Mutating a minibinder against the NanR DNA-binding domain

The target is the HTH gntR-type domain of the transcriptional repressor NanR from Salmonella paratyphi A.

Target sequence: KKLSEMVEEELEQMIRRHEFGEGEQLPSERELMAFFNVGRPSVREALAALKRKGLVQINNGERARVSRP

Starting minibinder, 87 residues: MLLERVLGIIRRAGRDASPELRRRAERAARRRLRFIKRNIAAQAARGPPPTPPSPPPDLRDPEVIRTFAKLARQSLRRNFPALFAGQ

The two are predicted to dock like this:
Amino acid sequence: KKLSEMVEEELEQMIRRHEFGEGEQLPSERELMAFFNVGRPSVREALAALKRKGLVQINNGERARVSRP
Amino acid sequence: MLLERVLGIIRRAGRDASPELRRRAERAARRRLRFIKRNIAAQAARGPPPTPPSPPPDLRDPEVIRTFAKLARQSLRRNFPALFAGQ
Repeated sequence: KKLSEMVEEELEQMIRRHEFGEGEQLPSERELMAFFNVGRPSVREALAALKRKGLVQINNGERARVSRP
Repeated sequence: MLLERVLGIIRRAGRDASPELRRRAERAARRRLRFIKRNIAAQAARGPPPTPPSPPPDLRDPEVIRTFAKLARQSLRRNFPALFAGQ
């Protein structure tokens, strides 16, 4: 299992459990890198996958946040 | 403190769990915290920060602690599901 898939899975489960609510910002890239011990590309790949699934929104200059319905 | 927050999560979630299960979860939490501290230190030691840098997370910042506690709770649910059986 790829490191990015591990990060993606954990964040997706947290979103589905409402640990991060609608519109709430996710942890920063540096926080995710530190918690999971992964490089920035793995974090970015995980966030891109979550965006593709419609679970997060990524705005320029801002941390990713949980999508609103 | 992050460690105290995470130990509190374990004690509340696992108040009916065996002492052995709680001890294992607590050991895992201590290892994770050491791991996070090393990773933050590695971020700080990488040489001159890029421009514009995002600084390494600061474990004294209450918002950083809150975020890491949420991540730790999720990791504990995955690795110690019996601890959370009543939730």

Every structure and outcome here comes from computation, with nothing measured in the laboratory.

1. L71D is predicted to destabilize the complex severely relative to the starting design, our first baseline. Leu71, on binder helix 3, nestles against the target's Met14, Pro27, Leu32 and Phe35. With aspartate there, the candidate cannot be placed reliably on the target. Burying a carboxylate among nonpolar side chains strips it of water and offers nothing in return, which is the likely problem. Leucine stays.

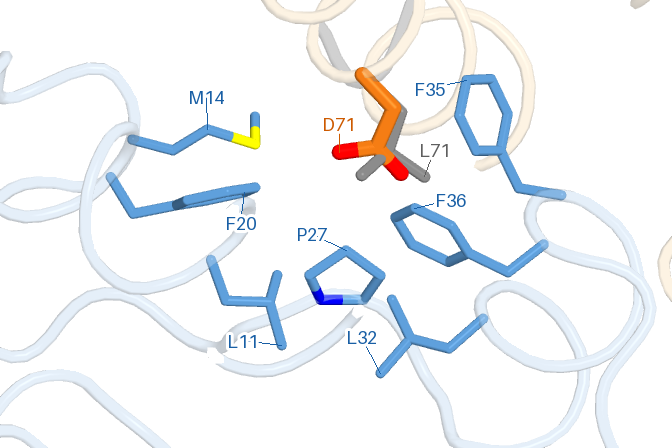
L71D laid onto the baseline pose, with the old side chain gray, the new one orange and target residues, including Met14, Pro27, Leu32 and Phe35, blue. These views use one predicted model apiece and draw its polar contacts as dashes; some don't hold up in repeat predictions, and the text doesn't count them.

2. A72F comes out ahead in the prediction. Ala72, also on binder helix 3, only grazes target Phe35, whereas the new ring rests against it, plausibly burying more nonpolar surface. Nearby contacts adjust too: binder Leu71 reaches target Phe36, binder Ile36 reaches target Ala34, and packing against target Asn37 gives way to a hydrogen bond. This candidate becomes the baseline.

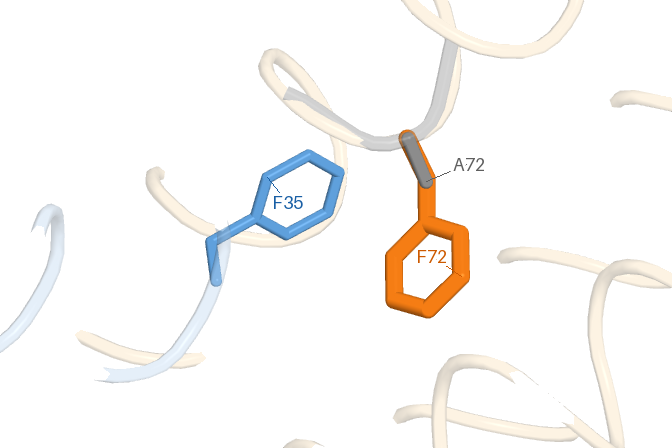
A72F beside target Phe35.

3. Q74H leaves predicted affinity about where it was. From binder helix 3, Gln74 hydrogen-bonds to target Glu10 and Gln13 and leans on Glu10 and Met14. Histidine keeps all of this except the bond to Gln13, which it now simply lies against, so it seems an adequate polar substitute. Salt bridges from binder Arg73 to target Glu19 and binder Arg78 to target Glu9 also disappear. The baseline keeps glutamine.

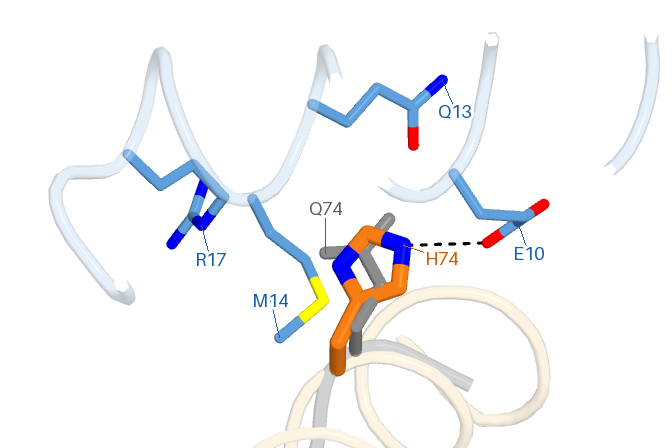
Q74H with target Glu10, Gln13, Met14 and Arg17.

4. N39S performs on a par with the baseline in silico. Asn39, on binder helix 2, touches target Ala34 and hydrogen-bonds to its backbone and to target Asn37. The shorter serine retains only the packing. Those bonds may add little because water can satisfy the same groups. The mutation is not adopted.

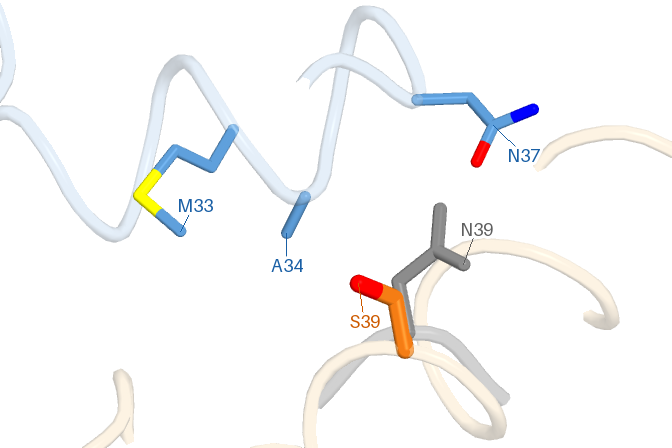
N39S near target Met33, Ala34 and Asn37.

5. P48E is expected to help. In the binder loop between helices 2 and 3, Pro48 makes no lasting contact with the target, and glutamate merely brushes target Arg30. Meanwhile, binder Asn39 loses its hydrogen bond to target Asn37. A negative charge near arginine or a freer backbone could contribute, but the contacts do not settle the reason. Glu48 joins the baseline.

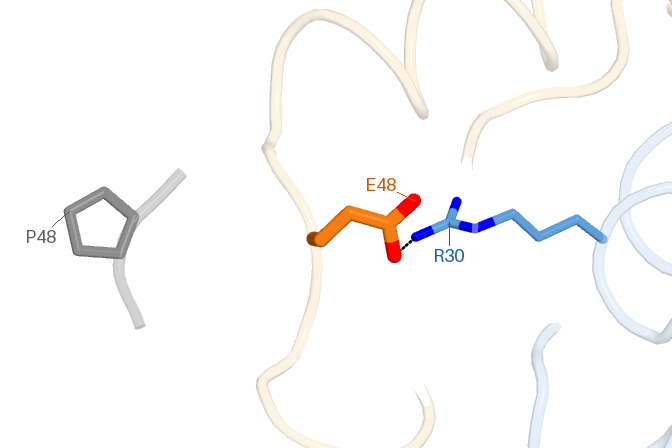
P48E near target Arg30, with the previous binder laid onto the new pose.

6. I40K underperforms in silico. Ile40, on binder helix 2, just reaches target Ala34, while lysine finds no consistent partner. The binder moves, and its Asn39 and Gln43 lose their hydrogen bonds to target Ala34 and Arg30, respectively. New contacts, including a bond from binder Glu48 to target Ser42, apparently fail to compensate. Isoleucine, which may help seat the helix, is retained.

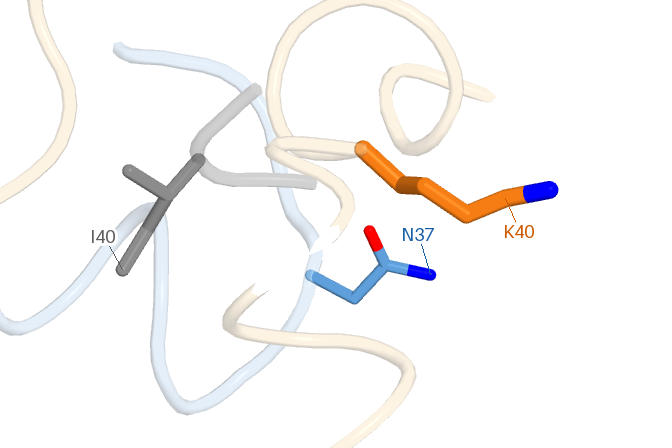
I40K near target Asn37, with the previous binder laid onto the new pose.

7. With P57Q, predicted affinity is much lower. Pro57 in the binder loop lies against target Arg30 and Glu31, whose charged tips sit on nonpolar stems. Glutamine holds neither contact, the binder repositions, and its Gln43 lets go of target Arg30 entirely. A flexible polar side chain seems a poor replacement for this compact nonpolar one, and the candidate is dropped.

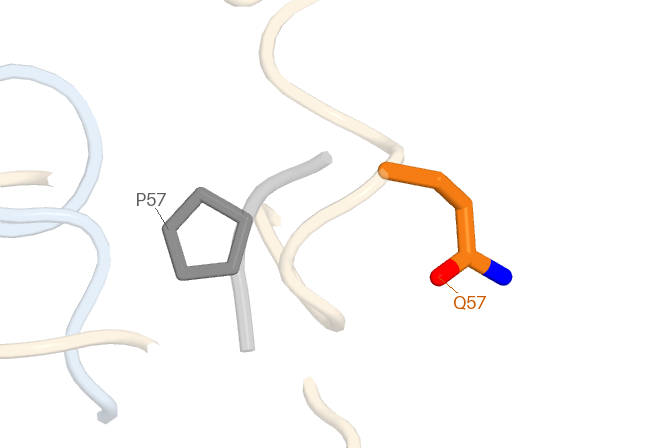
P57Q with the previous binder laid onto the new pose and no target residue near enough to draw.

8. R32F falls far behind in the prediction. Arg32, on binder helix 2, both lies against target Phe35 and donates a hydrogen bond to its backbone. Phenylalanine could supply packing, but its rigid ring has no donor. That may explain the result, though no trustworthy arrangement of the complex emerges to check it against. Arginine remains.

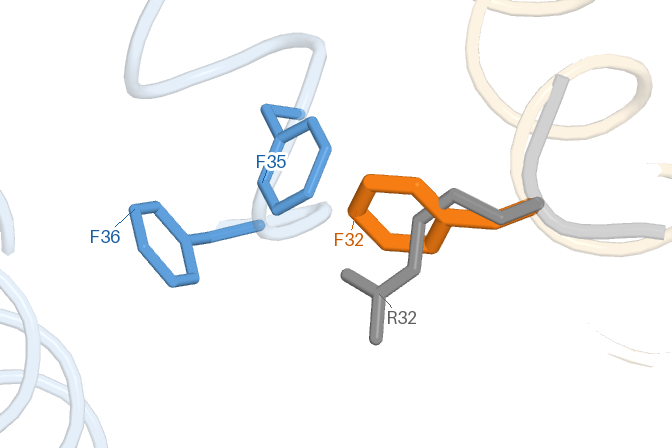
R32F laid onto the baseline pose beside target Phe35 and Phe36.

9. K70E is expected to hurt badly. Lys70, on binder helix 3, forms a salt bridge with target Glu24, bonds to the backbone of target Glu19, and rests on that residue and Phe20. Glutamate trades these for a contact with target Met14 and brings a negative charge close to Glu19. Repulsion from this acidic patch is a reasonable explanation. The baseline is unchanged.

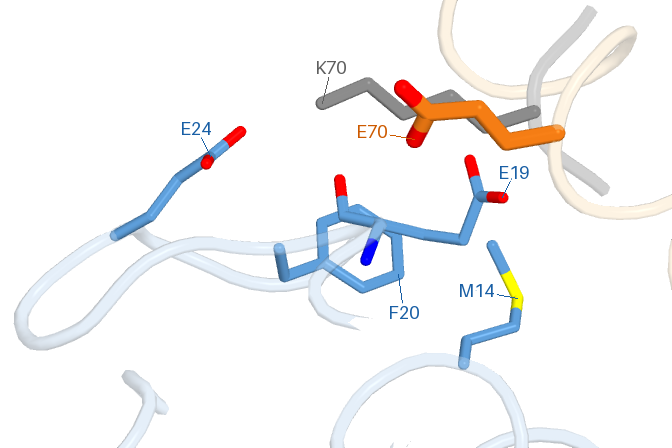
K70E with target Met14, Glu19, Phe20 and Glu24.

10. P57V outperforms the baseline in silico. Valine preserves the packing against target Arg30 and Glu31 that glutamine lost, suggesting that this loop site prefers a small nonpolar group. Hydrogen bonds to target Arg30 also rearrange: the backbone of binder Glu48 gains one, while binder Gln43 and Ser54 give up bonds to it. Removing proline's constraint may let the loop settle more comfortably. Val57 is carried forward.

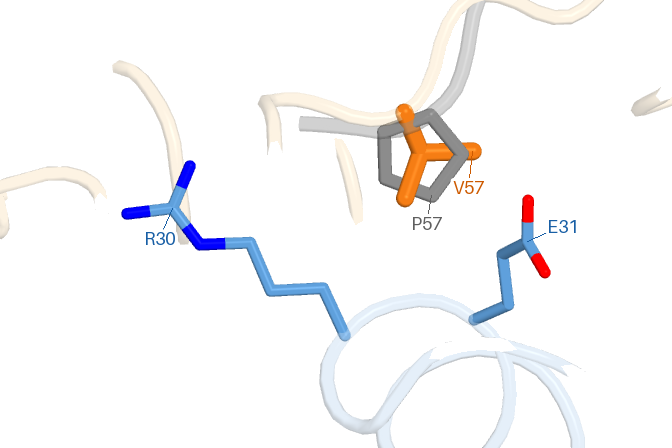
P57V beside target Arg30 and Glu31.

11. L71Y sharply lowers predicted affinity. In the current baseline, binder Leu71 fits among target Met14, Pro27, Phe35 and Phe36, but the tyrosine candidate has no dependable docking position. Its ring is probably too large for the pocket, and its hydroxyl would be costly to bury. Leucine is kept.

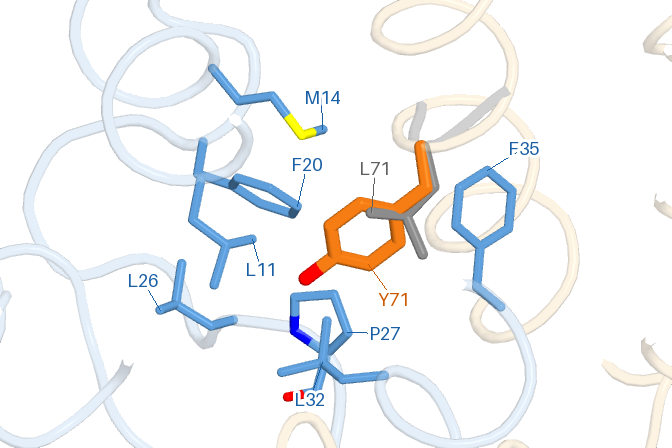
L71Y laid onto the baseline pose among target residues including Met14, Pro27, Leu32 and Phe35.

12. R78S is expected neither to help nor to hurt. Arg78, on binder helix 3, forms salt bridges with target Glu9 and Glu10 but also sits near the positive target Lys1. Serine makes a hydrogen bond to Glu10 instead, and the backbone of binder Ser54 regains a bond to target Arg30. Lost attraction may be offset by these bonds and by relief of repulsion. Arg78 stays.

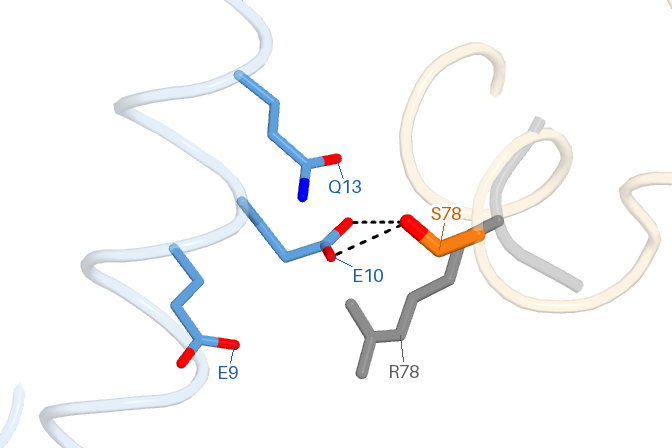
R78S with target Glu9, Glu10 and Gln13.

13. A29I comes out level in the prediction. Neither alanine nor isoleucine at this site on binder helix 2 keeps in contact with the target, so the added bulk presumably buries no target surface. The backbone bond from binder Ser54 to target Arg30 appears again, without evident benefit. The mutation is left out.

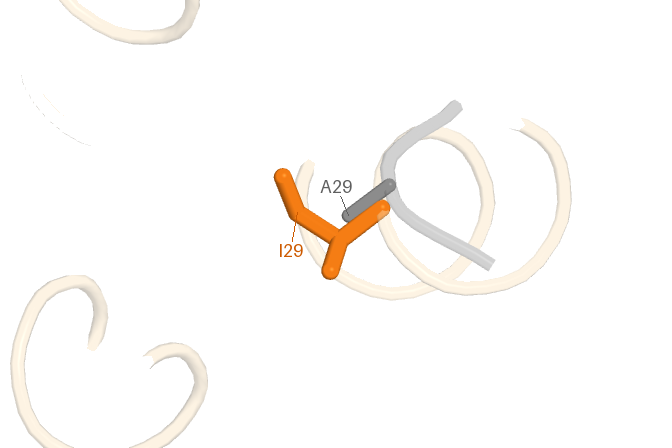
A29I, with no target residue near enough to draw.

14. K70R makes little difference to predicted affinity. On binder helix 3, arginine reproduces most of what lysine does: the salt bridge to target Glu24, the bond to the backbone of target Glu19 and the packing against target Phe20. Both side chains are long and positive, which probably makes them interchangeable here. The baseline retains lysine.

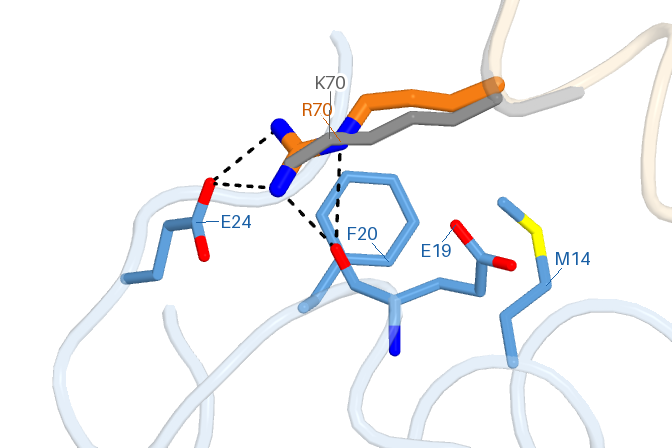
K70R beside target Met14, Glu19, Phe20 and Glu24.

15. L71W is predicted to destabilize the complex greatly. The contacts of binder Leu71 with target Met14, Pro27, Phe35 and Phe36 give way to an uncertain placement of the whole binder. Tryptophan is largely nonpolar, so hydrophobicity alone seems insufficient. Taken with aspartate and tyrosine, it suggests a pocket selective for size and shape as well. Leu71 remains.

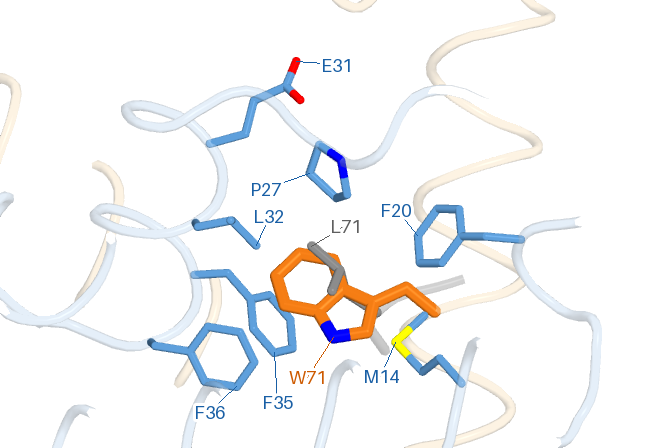
L71W laid onto the baseline pose among target residues including Met14, Pro27, Phe35 and Phe36.

16. F68L roughly matches the baseline in silico. At this site on binder helix 3, leucine covers target Glu31 and Phe35 as phenylalanine does, so an aromatic ring appears unnecessary. Binder Val64 and Thr67 pick up contacts with target Glu31, and binder Ser54 with target Arg30, for no net gain. Phe68 is retained.

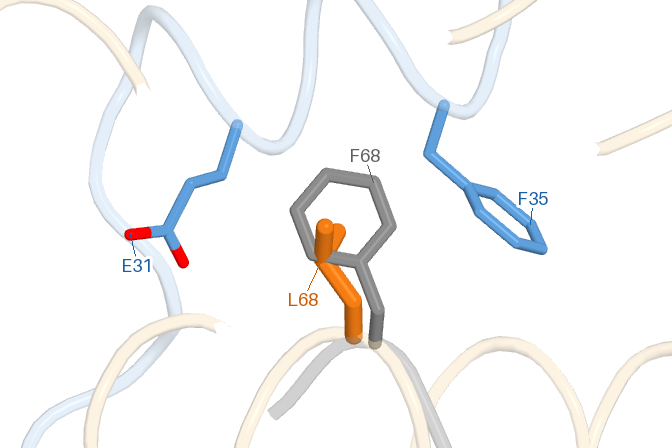
F68L next to target Glu31 and Phe35.

17. With K70L, the predicted stability of the complex is essentially unchanged. Leucine still meets target Phe20 but loses lysine's links to target Glu19 and Glu24. Other contacts shuffle and may compensate: binder Leu71 gains target Leu32, for example, while binder Ile36 loses target Ala34. Since positive charge seems dispensable at this helix 3 site, the K70E penalty more likely reflects added negative charge than a lost salt bridge. Lysine stays.

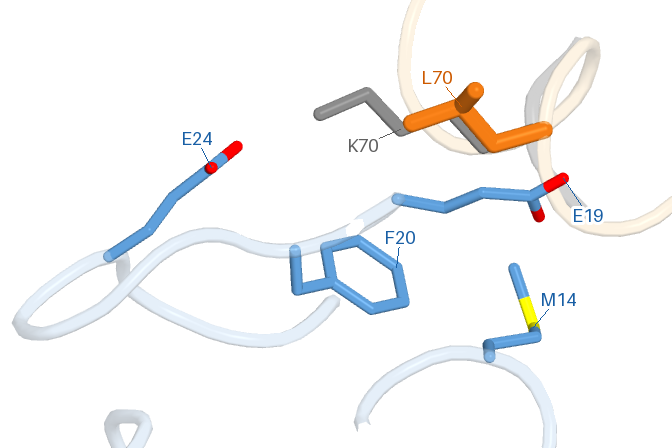
K70L with target Met14, Glu19, Phe20 and Glu24.

The best design overall is candidate 10, which carries P48E+P57V+A72F. It comes out far ahead of the start in the prediction, with a confidently modelled interface.

Final sequence: MLLERVLGIIRRAGRDASPELRRRAERAARRRLRFIKRNIAAQAARGEPPTPPSPPVDLRDPEVIRTFAKLFRQSLRRNFPALFAGQ

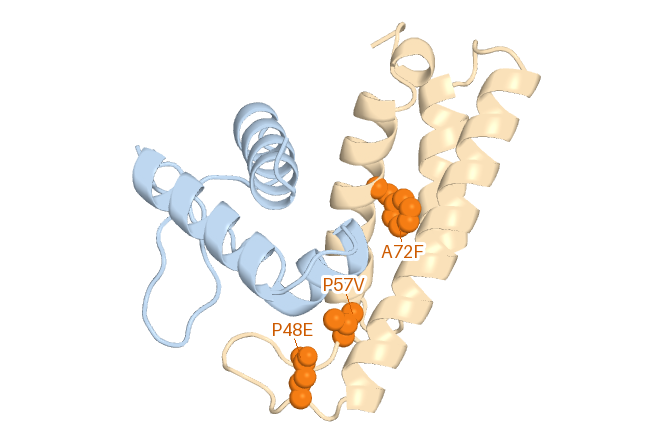
The whole final complex, with the target pale blue, the binder pale orange and the side chains of P48E+P57V+A72F as orange spheres.

The predictions favor a binder that covers the target's nonpolar patch of Met14, Pro27, Phe35 and Phe36. Leucine at binder position 71 is central, and acidic or bulky aromatic replacements should be avoided. Around target Phe35, the preferred binder residues are phenylalanine over alanine at 72, either phenylalanine or leucine at 68, and arginine at 32, which combines packing with a hydrogen bond to the target backbone.

Near target Arg30 and Glu31, the predictions favor a compact nonpolar side chain at binder position 57, with valine ahead of proline and glutamine far behind. They also prefer glutamate at binder position 48, which in the final model bonds to target Arg30 through its backbone and forms a salt bridge with target Arg40. Isoleucine is preferred to lysine at binder position 40.

Several polar contacts look more forgiving. Binder positions 39 and 78 accept serine, and 74 accepts histidine, with little predicted change. Binder position 70 can be lysine, arginine or leucine, all of which reach target Phe20, but glutamate should be avoided there, beside the target's Glu19 and Glu24.